# Mutating an antibody Fv against a Clostridium DUF5348 protein

The target is a DUF5348 domain-containing protein from Clostridium.

Target sequence: MILGYNDDLKRYGVLDFDLWVKGKEGLNCGQSLEVFINGEWVKDRIERKNDGTWYLVNNNQICGTGDYRDSIEGLKVRFN

Starting Fv, with heavy (HC) and light (LC) chains each numbered sequentially: VH: EVQLQQSGPVLVKPGASVKISCKASGYRFIVHWMHWVRQSNGKSLEWIGRIYAGDGETSYKHNFKDKASLTVDKSSSTAYMELHSLTSEDSAVYYCARLKNNYWGQGTTLTVSS VL: QAVVTQESALTTSPGETVTLTCRSSTGAVTDDHGANWVQEKPDHLFTGLIAGMNYRAPGVPARFSGSLIGDKAALTITGAQTEDEAIYFCALVIDNTLVFGGGTKLTVL

All structures and binding effects here are computed rather than measured, so they may be mistaken.

## Step 1: HC Tyr52Asp

HC Tyr52Asp, in CDR-H2, is predicted to be damaging. Tyrosine rests against target Ile2 and Lys76 and hydrogen-bonds to the Gly74 backbone. Aspartate offers only a salt bridge to Lys76, which apparently cannot replace the ring's broad contact. The starting design stays.

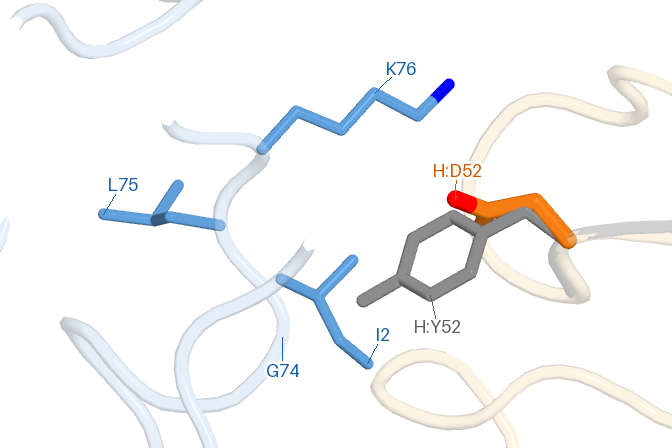
HC Tyr52Asp, with the old side chain gray, the new one orange, and target Ile2, Gly74, Leu75 and Lys76 blue. Only one of the repeated predictions is pictured each time, with dashes for its possible hydrogen bonds; the text follows the consensus of the predictions, so the two can differ.

## Step 2: HC Gly54Gln

HC Gly54Gln is predicted to be neutral and is not kept. This CDR-H2 glycine has no lasting contact, and glutamine only grazes target Cys63. Elsewhere, HC Lys100 loses contact with target Asp18.

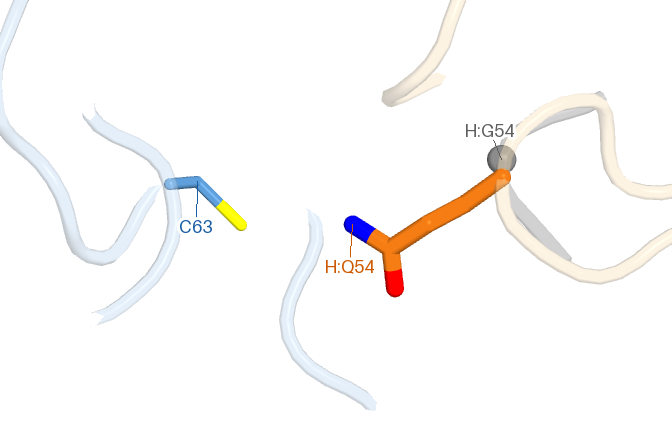
HC Gly54Gln with target Cys63.

## Step 3: LC Asn96Ser

LC Asn96Ser, in CDR-L3, leaves predicted affinity about the same. Both small polar residues merely brush target Phe17, so there seems little to gain or lose. Asparagine stays.

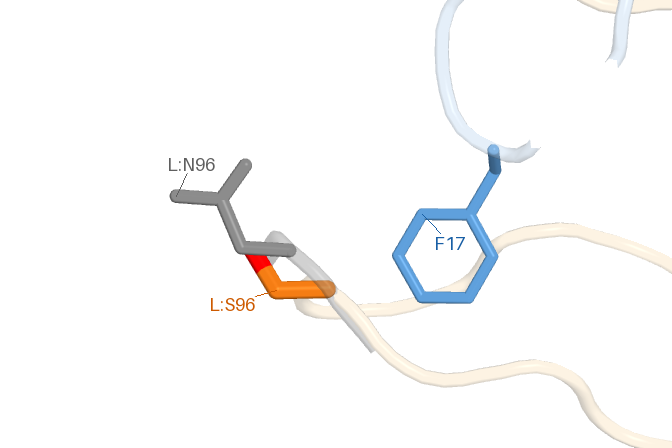
LC Asn96Ser with target Phe17.

## Step 4: LC Asn36Asp

LC Asn36Asp is predicted to be tolerated. In CDR-L1, asparagine's faint touch on target Leu19 becomes a firmer contact with the similarly shaped aspartate. This brings no clear benefit, and the mutation is dropped.

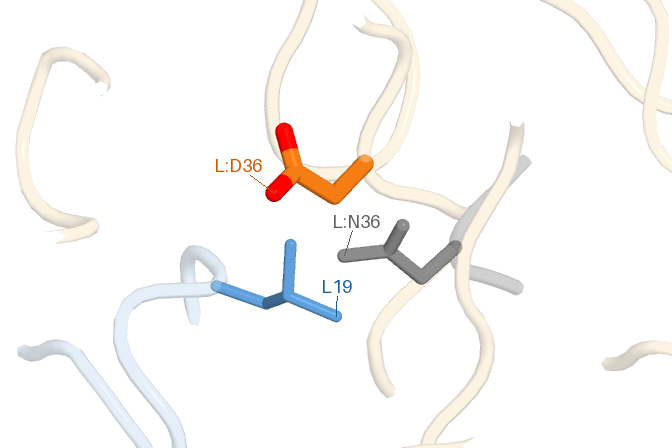
LC Asn36Asp with target Leu19.

## Step 5: LC Leu98Tyr

LC Leu98Tyr, in CDR-L3, is predicted to be neutral. Leucine sits against target Phe17, which the larger tyrosine hardly meets. HC His35 also loses Phe17, and LC Asp32 loses its backbone hydrogen bond with target Lys22. A new hydrogen bond from HC Lys100 to the target Tyr5 backbone may compensate. Leucine is retained.

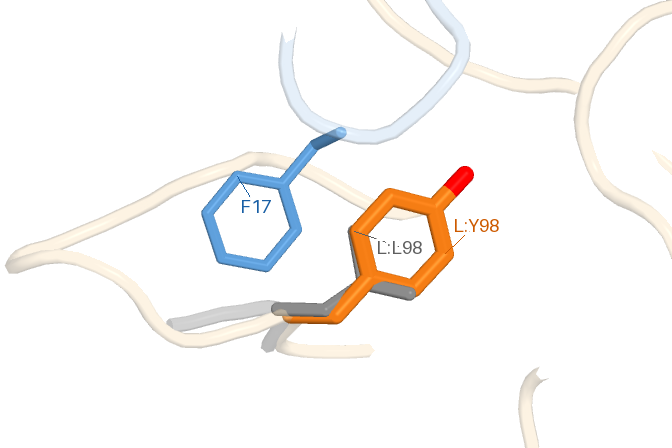
LC Leu98Tyr with target Phe17.

## Step 6: HC Tyr52Val + HC Asp55Arg

HC Tyr52Val + HC Asp55Arg gives a poorer predicted binder and is discarded. Valine loses the ring's contacts, while arginine replaces a salt bridge to target Lys76 with a nearby like charge. Other contacts shift too: HC His32 gains a hydrogen bond to target Glu73, and HC Arg50 leaves target Phe17. Lost packing and repulsion are both plausible causes.

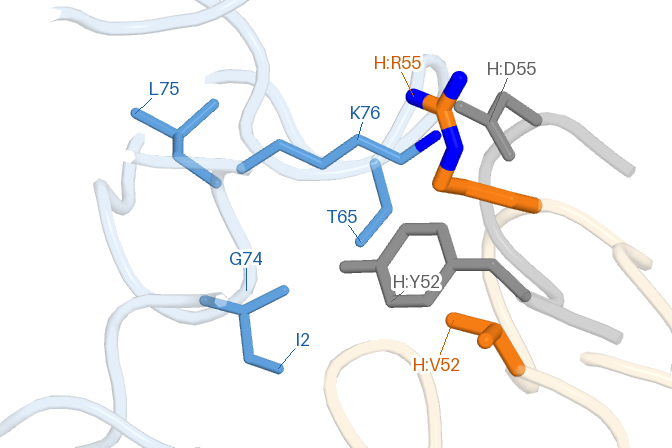
HC Tyr52Val + HC Asp55Arg with target Ile2, Thr65, Gly74, Leu75 and Lys76.

## Step 7: HC Tyr52Phe + LC Thr97Leu

HC Tyr52Phe + LC Thr97Leu is predicted to be tolerated. Phenylalanine gives up the hydrogen bond but lies against target Ile2, Gly74 and Lys76. In CDR-L3, leucine skims target Phe17 just as threonine does. The pair is not adopted.

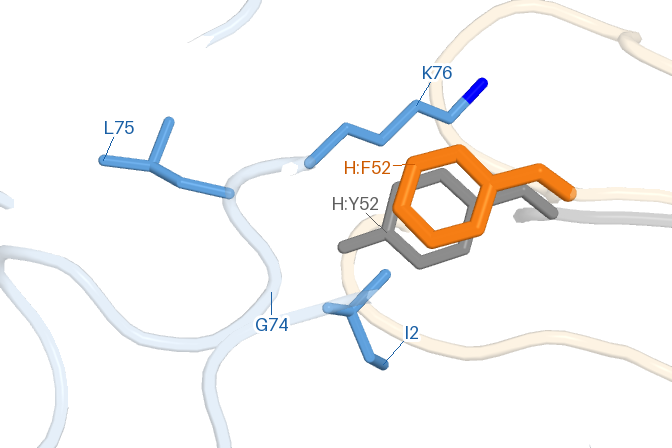
HC Tyr52Phe with target Ile2, Gly74, Leu75 and Lys76.

## Step 8: HC Tyr52His + LC Thr97Phe

With HC Tyr52His + LC Thr97Phe, predicted affinity is lower, and neither is kept. Histidine holds on to target Lys76 but loses Ile2 and Gly74, while LC Phe97 stays at the fringe of target Phe17. A smaller, more polar ring may suit Ile2 poorly, though either mutation could contribute.

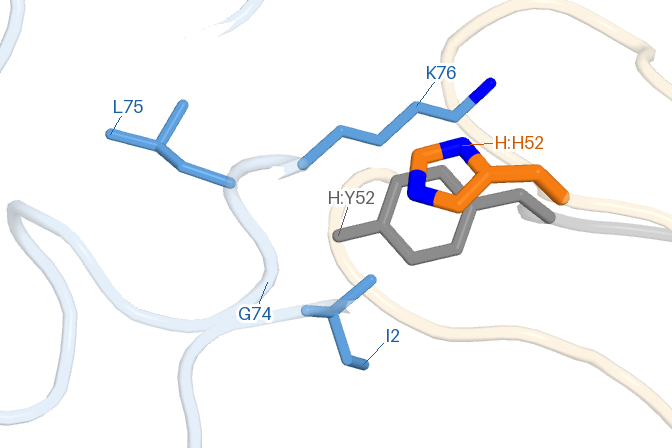
HC Tyr52His with target Ile2, Gly74, Leu75 and Lys76.

## Step 9: LC Asn96Gln

LC Asn96Gln is predicted to be neutral. The longer amide reaches target Asp16 as well as Phe17, but only glancingly. The starting Fv remains the best design so far.

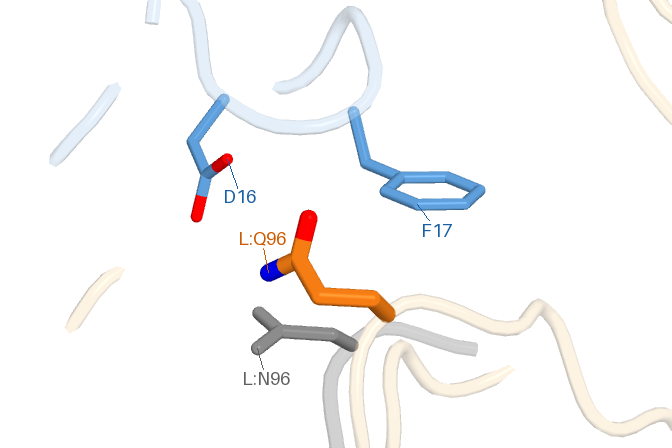
LC Asn96Gln with target Asp16 and Phe17.

## Step 10: HC Tyr52Phe

HC Tyr52Phe alone is predicted to be beneficial and becomes the best design so far. The ring still covers target Ile2 and Lys76, and now leans on Gly74 in place of hydrogen-bonding to it. This patch seems to favor a nonpolar aromatic face. The comparison with step 7 suggests that LC Thr97Leu offsets the gain, for reasons the contacts do not show.

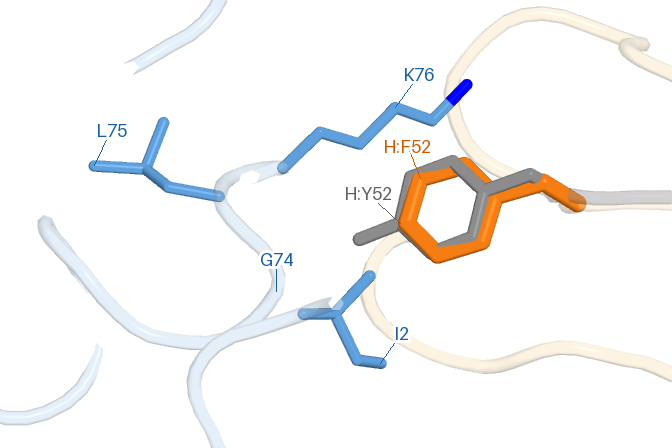
HC Tyr52Phe with target Ile2, Gly74, Leu75 and Lys76.

## Step 11: HC Arg50His + HC Leu99Ile

HC Arg50His + HC Leu99Ile is predicted to be deleterious and is set aside. Histidine in CDR-H2 preserves the contact with target Phe17, and isoleucine in CDR-H3 meets target Leu19 as well as Asp18. However, HC His35 loses its hydrogen bond to Asp18. Either mutation may disturb that bond, which could outweigh the added packing.

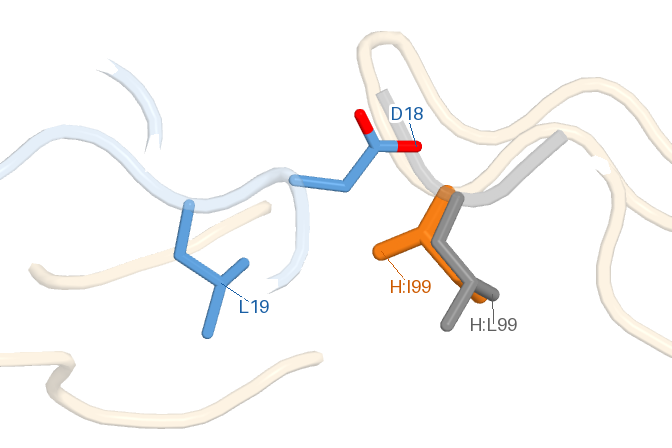
HC Leu99Ile with target Asp18 and Leu19.

## Step 12: HC Lys100Asn

The HC Lys100Asn variant is expected to be a weaker binder. The long CDR-H3 lysine spans target Leu15, Asp18 and Trp20, whereas asparagine reaches only Asp18. The hydrogen bond from HC His35 to Asp18 disappears again. Gains elsewhere, including an HC Leu99 backbone hydrogen bond to Asp18, apparently fall short. Lysine stays.

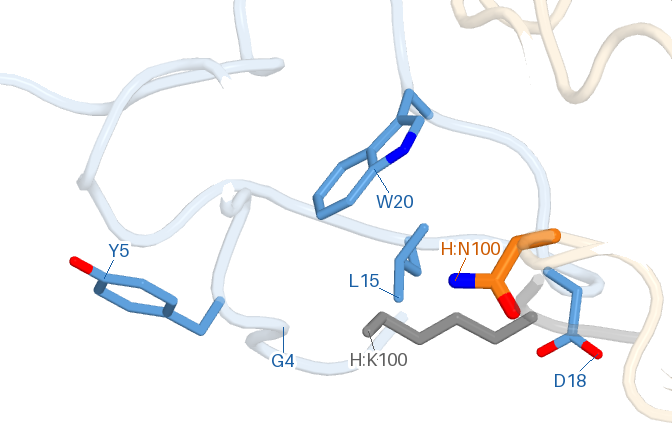
HC Lys100Asn with target Gly4, Tyr5, Leu15, Asp18 and Trp20.

## Step 13: HC Glu57Tyr

HC Glu57Tyr, in CDR-H2, is predicted to be severely damaging and is rejected. The salt bridge to target Lys76 vanishes, and tyrosine finds no stable partner. HC Phe52 also loses Lys76, and HC Val31 loses target Gly74. Glutamate may therefore both attract the lysine and hold it against the neighboring ring.

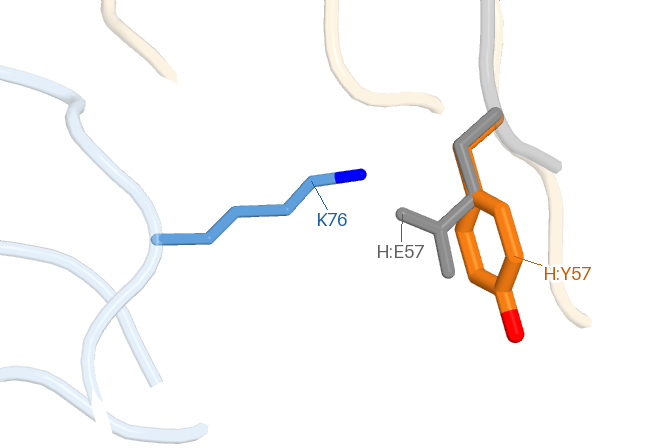
HC Glu57Tyr with target Lys76.

## Step 14: LC Tyr55Gln

LC Tyr55Gln, in CDR-L2, is predicted to be tolerated but is not carried forward. Glutamine keeps tyrosine's contact with target Trp20 and adds a hydrogen bond to it, perhaps an even trade for the lost aromatic surface.

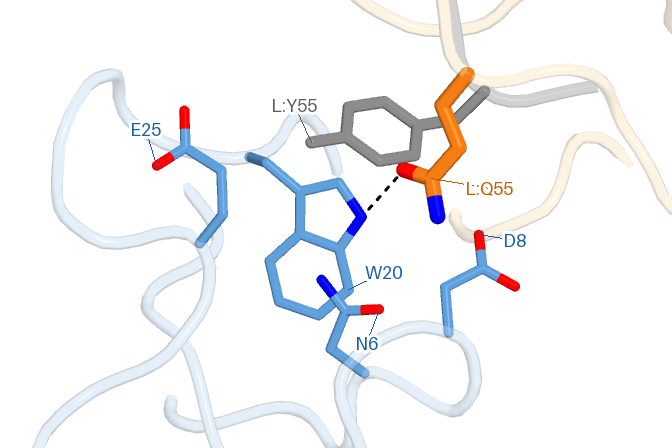
LC Tyr55Gln with target Asn6, Asp8, Trp20 and Glu25.

## Step 15: HC Val31Thr + LC Met53Arg

HC Val31Thr + LC Met53Arg is predicted to be advantageous, and both join HC Phe52 in the best design so far. Threonine in CDR-H1 keeps valine's contact with target Glu73 but loses Gly74. In CDR-L2, where methionine has no lasting contact, arginine forms a salt bridge with target Glu25, hydrogen-bonds to the Trp20 backbone and lies along Lys22. Its reach and charge offer a likely explanation, but neither mutation is tested alone.

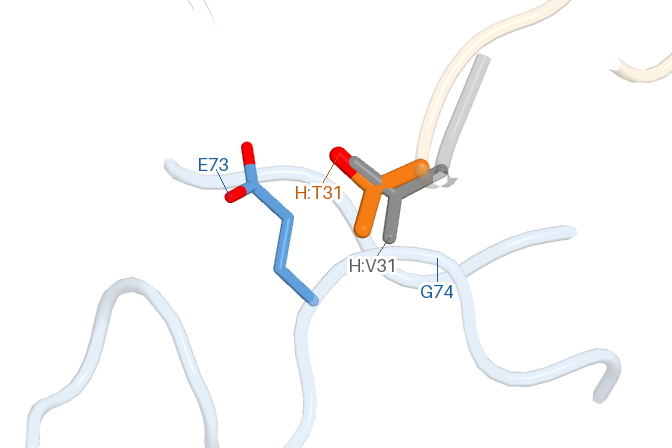
HC Val31Thr with target Glu73 and Gly74.

## Step 16: HC Ile30Thr + LC Asp32Phe

HC Ile30Thr + LC Asp32Phe leaves predicted affinity essentially unchanged and is not kept. Neither residue at HC position 30 engages the target. In CDR-L1, phenylalanine trades faint contacts with target Trp20, Val21 and Lys22 for a light touch on Leu19. LC Val93 gains contact with that leucine, while LC His33 loses both it and the hydrogen bond to target Asp16.

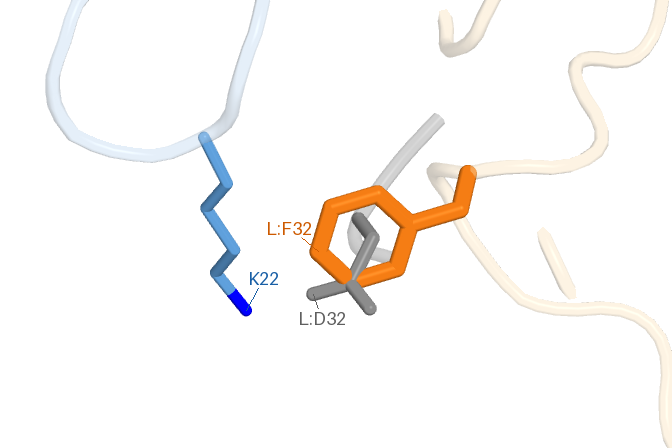
LC Asp32Phe with target Lys22.

## Step 17: HC Arg50Val + LC Asp31Gln

HC Arg50Val + LC Asp31Gln yields a poorer predicted binder and is dropped. Valine still meets target Phe17, but glutamine in CDR-L1 forfeits the salt bridge and packing with target Lys22. LC Arg53 also loses its hydrogen bond to target Trp20, and HC Phe52 loses target Lys76. Removing the acid may be costly, though the HC mutation could share responsibility.

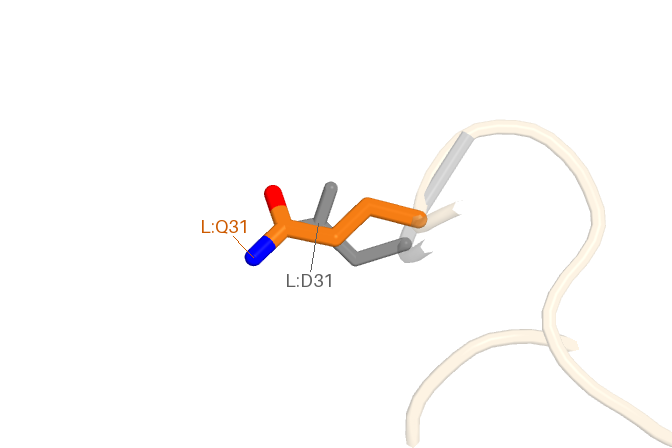
LC Asp31Gln, with the old binder laid onto the new pose and no target residue near enough to draw.

## Step 18: HC His35Gly + LC Tyr55Arg

HC His35Gly + LC Tyr55Arg is predicted to be deleterious and is not adopted. Glycine in CDR-H1 has no side chain to meet target Phe17 or hydrogen-bond to Asp18. Arginine exchanges contact with target Trp20 for a salt bridge to Asp8, while LC Asp31 loses target Lys22. The new ion pair seems insufficient to cover these combined losses.

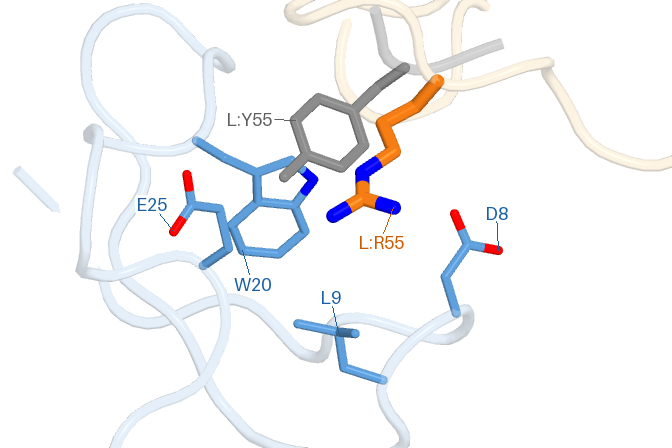
LC Tyr55Arg with target Asp8, Leu9, Trp20 and Glu25.

## The final design and what this target wants

The best design overall comes from step 15 and carries HC Val31Thr + HC Tyr52Phe + LC Met53Arg. Its predicted affinity is far higher than that of the starting Fv, and its interface is modelled with confidence.

Final sequence: VH: EVQLQQSGPVLVKPGASVKISCKASGYRFITHWMHWVRQSNGKSLEWIGRIFAGDGETSYKHNFKDKASLTVDKSSSTAYMELHSLTSEDSAVYYCARLKNNYWGQGTTLTVSS VL: QAVVTQESALTTSPGETVTLTCRSSTGAVTDDHGANWVQEKPDHLFTGLIAGRNYRAPGVPARFSGSLIGDKAALTITGAQTEDEAIYFCALVIDNTLVFGGGTKLTVL

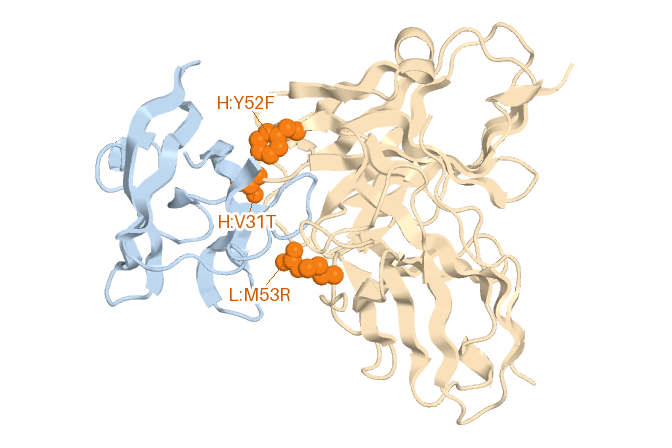
The final complex, with the target pale blue, the binder pale orange and side chains that differ from the start as orange spheres.

Around target Lys76, the predictions favor acids at HC 55 and especially HC 57, with phenylalanine at HC 52 also covering target Ile2 and Gly74. Every design with a smaller residue at HC 52 is a poorer predicted binder.

Along the target loop from Asp16 to Lys22, they favor HC His35 hydrogen-bonded to Asp18 and a long HC Lys100 reaching Leu15 and Trp20. HC Trp47, HC Arg50, LC Val93 and LC Leu98 surround target Phe17, and either tyrosine or glutamine at LC 55 suits target Trp20. They also favor LC Asp31 facing target Lys22 and LC Arg53 facing target Glu25, alongside HC Thr31, although this evidence comes from paired mutations.

The mutations tried at HC 54, LC 36 and LC 96 make little predicted difference. The changes to avoid are those that strip acids from the target's lysines, put positive charge beside target Lys76, shorten HC Lys100 or break the hydrogen bond between HC His35 and target Asp18.